The starting design was a 65-residue minibinder that rested its third helix and its C-terminal loop against the target, a peptidase C39 domain-containing protein.

Target sequence: MSVNFVKQPTLNTCVSACLAMILNKPVEDVIEEFHNRYYNNWEITISEYLTKNGVKHHCCEGGGRETLHMGGLFLCTVPSLNIPGALHQIVIDMTDHKFIVHDPIKGWEGKKFYVGPDQDPEELGAFIIHTWVKDVEILPY

Starting binder: QIIIIDDEGIEKIINGEISELYFKRPLTEEEIEKLRNASIKERPAVILELIRNGVFKDPKRFRII

Here is the predicted structure of the unmutated complex.
Amino acid sequence: MSVNFVKQPTLNTCVSACLAMILNKPVEDVIEEFHNRYYNNWEITISEYLTKNGVKHHCCEGGGRETLHMGGLFLCTVPSLNIPGALHQIVIDMTDHKFIVHDPIKGWEGKKFYVGPDQDPEELGAFIIHTWVKDVEILPY
Amino acid sequence: QIIIIDDEGIEKIINGEISELYFKRPLTEEEIEKLRNASIKERPAVILELIRNGVFKDPKRFRII
């Protein structure tokens, strides 16, 4: 599975952008189907939307650290670099056996974005990821 | 409209009132004190620690901006 980067189109659509990357689907379609139901109405979860779209996944639970493994593809929660007190969602992509972060805020003027250790830490606005929670592991099919 | 972890939300977590964050176990006193003492900038990290410690029943339902 190859992940094509998707930039979030608004400040509050990071989850929809991450889902668009996983689904290889236009972000505007994901927003129309998911965003209002998730963000404003609390009607659908990330897992329910993935299931509806036929994506096999494992919902991560438990009291351990969320360990990543090479070859995996993950939806992860991180502290927002741009909105104090907020949580943010990113994709951690290890499908090519490198630690790659696809942070959907990347490309917004004046915003900071996360990168992984196999990406350029000197790119303007880049911030090396330091903590995360693995929400979902996307399973190969 | 993006803030999931505001003062009201923190109080509901401490009191066990938020259904989307339904607990697997009660918070320990140490966990409660961390939440109470966290500044707005510290809150996300504390919440992530609680998720990693298995406090919440369904972390995939946790509201993310």

All structures and outcomes described here were computed, and no affinity was measured.

Along the binder's helix, I40 and P44 met the target near G85, L48 lay across target T77, V78, P79, L87 and V133, and I51 and R52 reached the stretch from target T131 to V133. In the binder's C-terminal loop, F62, I64 and I65 gathered around target L87. Each mutant was made from, and compared with, the best design at that point, called the baseline.

The first mutant, L48M, was predicted to bind about as tightly as the start and was not kept. Methionine gave up target T77, retained V78, P79, L87 and V133, and reached T131 and W132. This patch apparently accepted another nonpolar side chain of similar size.

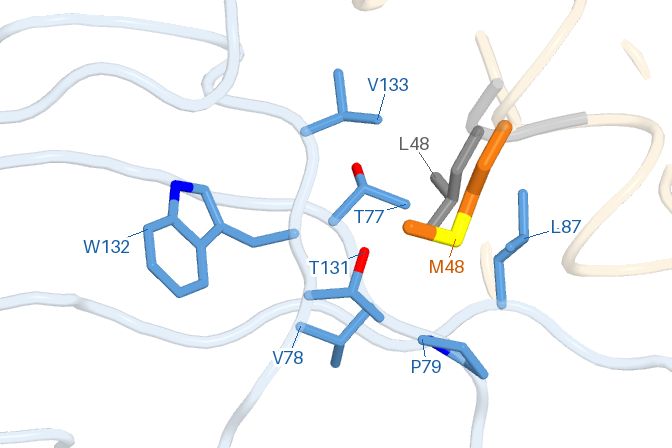
L48M is shown with the old side chain in gray, the new one in orange and target residues, including T77, P79 and V133, in blue. Only one of the repeated predictions is pictured each time, with dashes for its possible hydrogen bonds; some don't hold up in repeat predictions, and the text doesn't count them.

G54S+R61T was predicted to bind more weakly. Both were loop positions: binder G54 had only grazed target G62 and G63, and binder R61 had no lasting partner. The mutant could not be placed reliably, and those sparse contacts did not explain the loss.

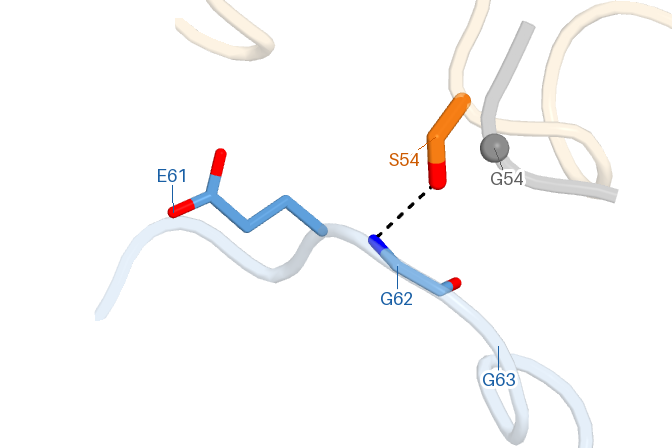
G54S is shown beside target E61, G62 and G63.

With Q1W, predicted binding was essentially unchanged, and the baseline stood. Neither glutamine nor tryptophan at the binder's N-terminus held on to the target, so the large ring probably had nothing to cover.

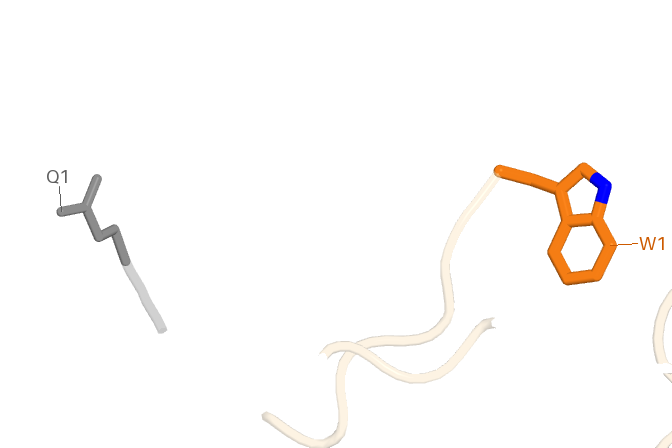
Q1W is shown with the old binder laid onto the new pose and no target residue near enough to draw.

The L48S mutant was predicted to bind far more weakly, and no dependable pose emerged. Serine is short and polar, and it presumably could not fill the space against target V78, P79 and V133 that leucine and methionine had both occupied.

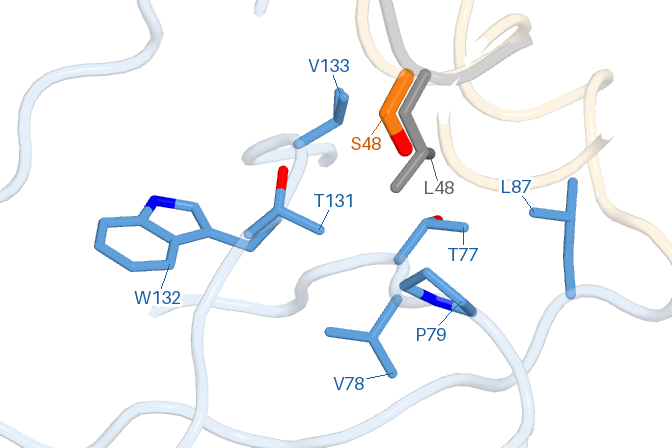
L48S is laid onto the earlier pose among target V78, P79, L87 and V133.

R52Y gave a design predicted to bind more weakly. From the helix, arginine had leaned on target E66 and hydrogen-bonded to T131 and the backbone of W132. The mutant's placement was uncertain, but a rigid phenol seems a poor substitute for arginine's flexible reach and hydrogen-bond donors.

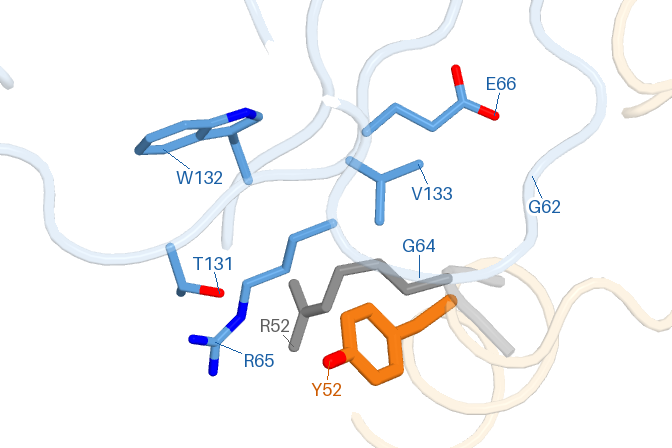
R52Y is shown near target E66, T131 and W132.

The pair I40T+I64V was also predicted to bind more weakly. Binder I40 had touched target P84, while binder I64 had nestled among target V15, L87, H88 and Q89. Both edits reduced nonpolar surface, a plausible cost, but the mutant had no trustworthy pose and neither edit was tested alone.

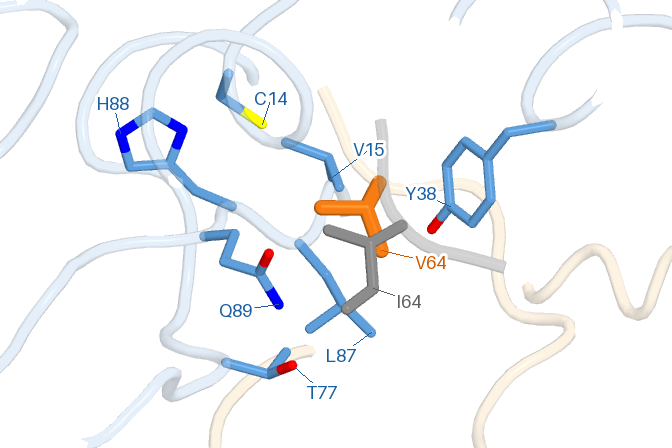
I64V is shown with target V15, L87, H88 and Q89.

I51L+R52Y was predicted to bind more weakly and could not be positioned with confidence. It reshaped the helix residue lying against target V133 and again removed the neighboring arginine. Since R52Y alone had a similar outcome, the effect of I51L remained unknown.

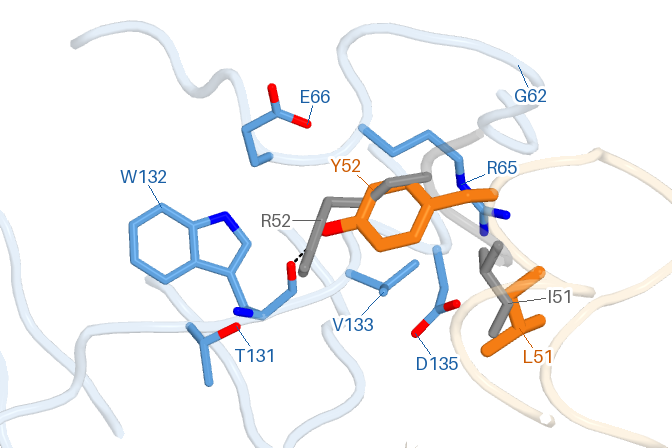
I51L+R52Y is shown near target R65, E66, T131 and V133.

I5L was predicted to bind far more tightly and became the baseline. In the binder's N-terminal loop, isoleucine had touched target L87, whereas leucine lay against target G85. Glycine leaves its backbone exposed, and moving the binder side chain's branch one carbon outward may have improved the fit there, although this small change in contacts hardly explained so large a gain.

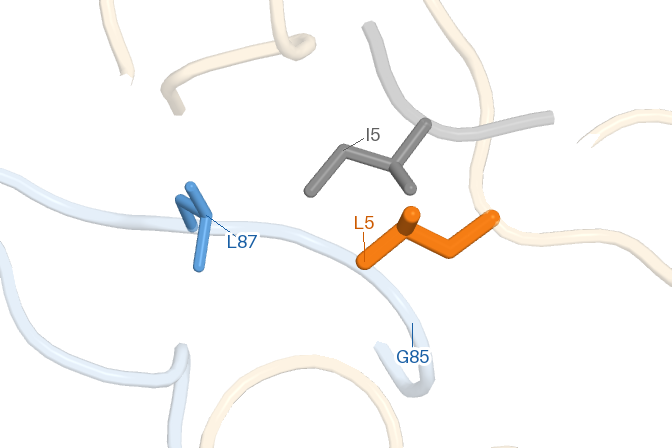
I5L is shown with target G85 and L87.

At the same position, L5Q was predicted to bind more weakly. Glutamine only brushed target G85 and L87, and a new contact between binder Q1 and target W42 did not compensate. Taken with the isoleucine result, this suggested that both leucine's shape and its nonpolar character mattered.

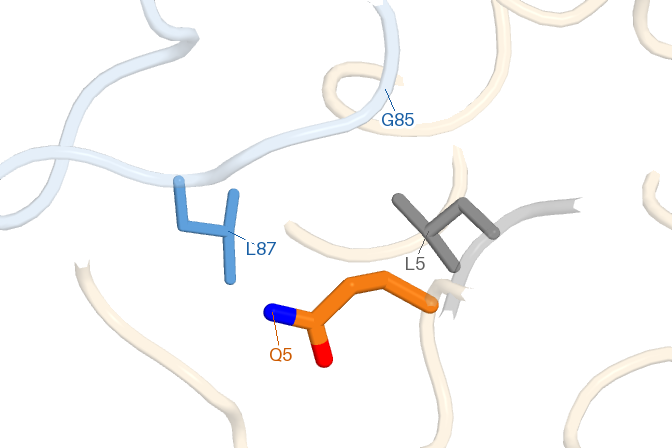
L5Q is shown beside target G85 and L87.

The mutant L5F+I51L was predicted to bind far more weakly, with no reliable pose. In the baseline, binder L5 met target G85, and binder I51 met target R65 and V133. Phenylalanine may have been too bulky, but either edit could have contributed.

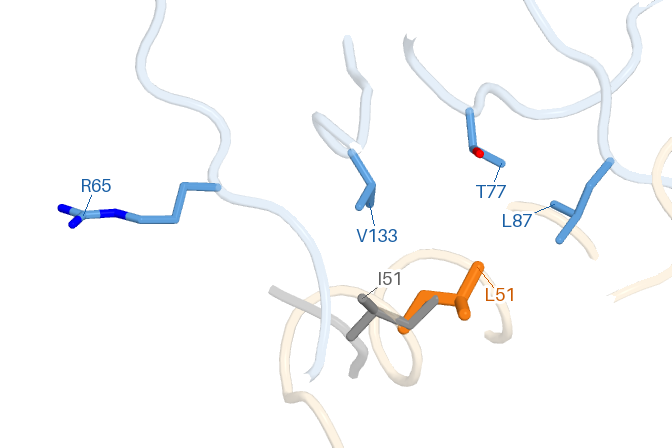
I51L is shown with target R65, T77, L87 and V133.

R63L, in the C-terminal loop, was predicted to bind more tightly and was carried forward. In the baseline, arginine hydrogen-bonded to target Y39 while its backbone paired with that of target L87. Leucine kept the pairing and settled against target A86, and the backbone of binder I64 now bonded to Y39. A nonpolar side chain probably suited the alanine's methyl group better than a charged one.

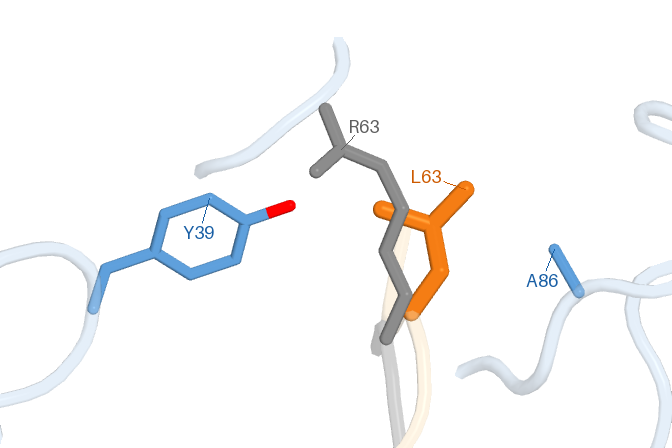
R63L is shown with target Y39 and A86.

I4K+R61G was predicted to bind more tightly, and both loop edits joined the baseline. Binder I4 had lacked a steady partner, and lysine just skimmed target P84 and G85. Binder R61 had rested on target W42, which glycine scarcely reached. Elsewhere, binder L5 gained a backbone hydrogen bond with target G85, binder E20 met W42, and binder I2 moved from W42 to target Y39. Glycine's flexibility may have let the loops settle, but neither edit could be credited separately.

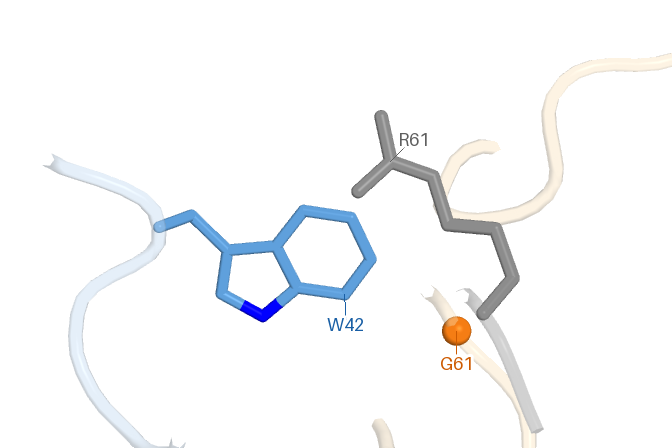
R61G is shown beside target W42.

With K60M, the design was predicted to bind more weakly. This loop lysine had hydrogen-bonded to the backbones of target Y38 and Y39 while lying against Y38 and W42. Methionine kept only the W42 contact, so the loss probably reflected the missing amino group, a good donor to backbone carbonyls.

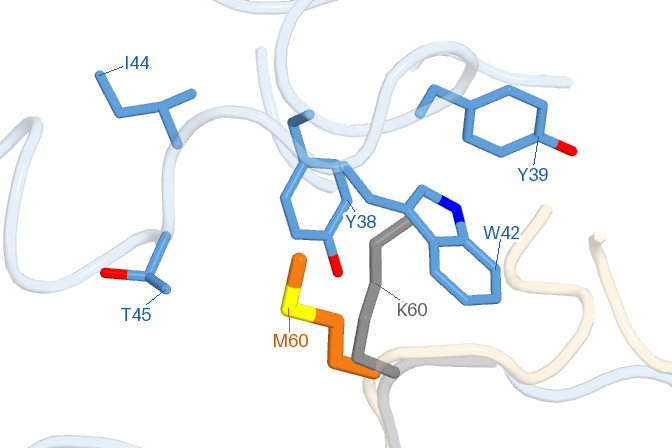
K60M is shown with target Y38, Y39 and W42.

E20M+G61N was predicted to bind more weakly as well. These loop positions traded roles at target W42: methionine lost the contact that glutamate had made, while asparagine touched the ring more fully than glycine. Binder I65 also lost target N12. The responsible edit was unclear, though contact with W42 from position 61 again accompanied the poorer design.

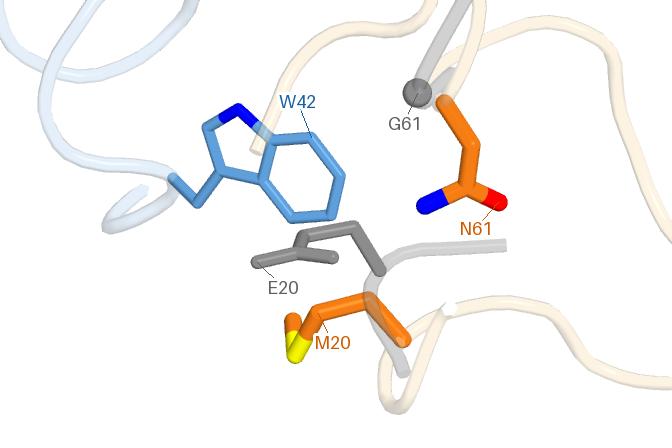
E20M+G61N is shown around target W42.

The F62D mutant was predicted to bind far more weakly. Phenylalanine in the C-terminal loop had covered target L87, but aspartate found no stable partner. The binder shifted, and its L5 came away from target G85. A charged group was probably ill suited to this nonpolar surface, and a new salt bridge from binder K24 to target E61 did not offset the loss.

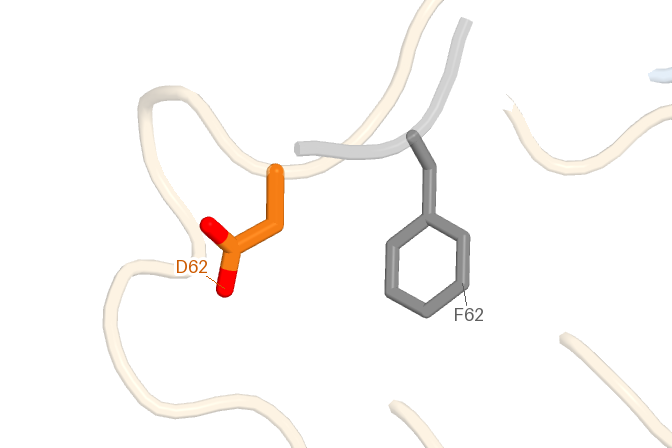
F62D is shown with the old binder laid onto the new pose and no target residue within drawing range.

L48Y was predicted to bind far more weakly. Tyrosine kept most of leucine's contacts and added hydrogen bonds to target T131 and the W132 backbone. However, it lost target T77, binder I40 left target P84, and binder L5 and I40 lost their backbone bonds to target G85. The larger ring may have propped up the helix, disturbing contacts well beyond its own site.

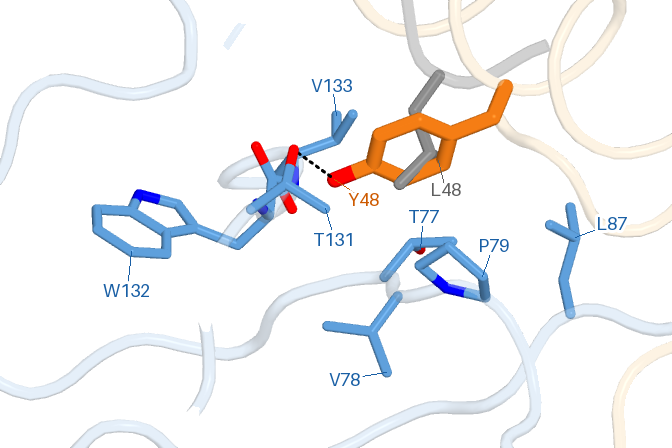
L48Y is shown among target T77, P79, T131, W132 and V133.

At the binder's C-terminus, I65Q was predicted to bind far more weakly. Glutamine preserved the hydrogen bonds from its backbone to target L87 and H88 but lost isoleucine's contacts with target L11 and A86. Binder L5 also lost its bond to target G85. Backbone pairing apparently needed the support of a nonpolar side chain here.

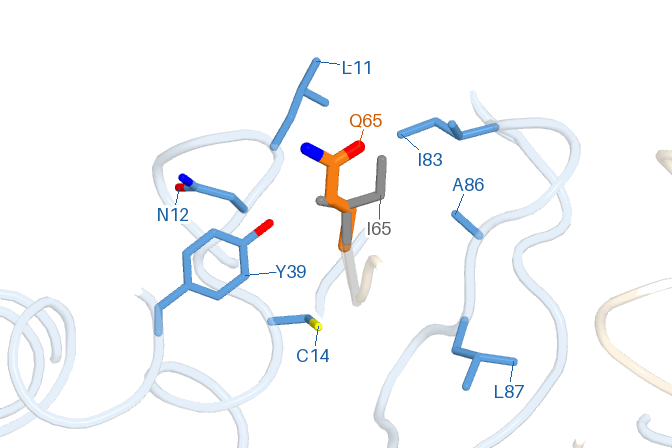
I65Q is shown with target L11, N12, I83, A86 and L87.

The best design overall carried I4K+I5L+R61G+R63L and was predicted to bind far more tightly than the start, with a confidently modelled interface.

Final binder: QIIKLDDEGIEKIINGEISELYFKRPLTEEEIEKLRNASIKERPAVILELIRNGVFKDPKGFLII

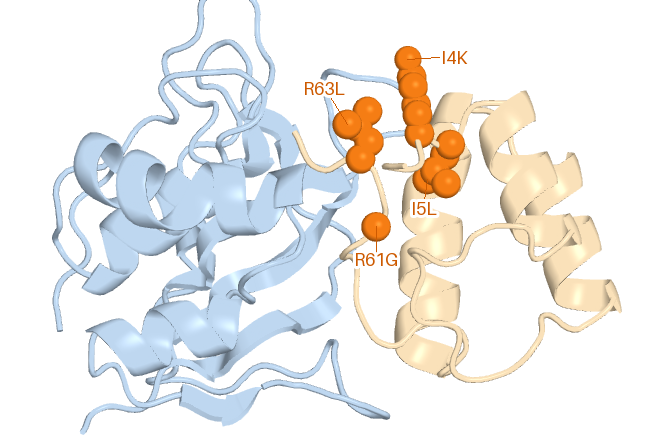
The final complex is shown with the target in pale blue, the binder in pale orange and side chains that differ from the start as orange spheres.

For this target, the predictions favored nonpolar side chains of well-matched size surrounding backbone hydrogen bonds to target G85 and L87. On the binder, that meant leucine at position 5, leucine or methionine at 48, and the hydrophobic run of F62, L63, I64 and I65. They also favored long hydrogen-bond donors at binder positions 52 and 60, with arginine reaching target T131 and W132 and lysine reaching target Y38 and Y39. Support for binder K4, E20, I40, I51, G61 and I64 was less direct, since these changed only in paired edits. The predictions argued against polar or charged replacements at binder positions 5, 62 and 65, against replacing R52 or K60 with more hydrophobic residues, and against either a small polar side chain or a bulky ring at position 48, even one that added hydrogen bonds.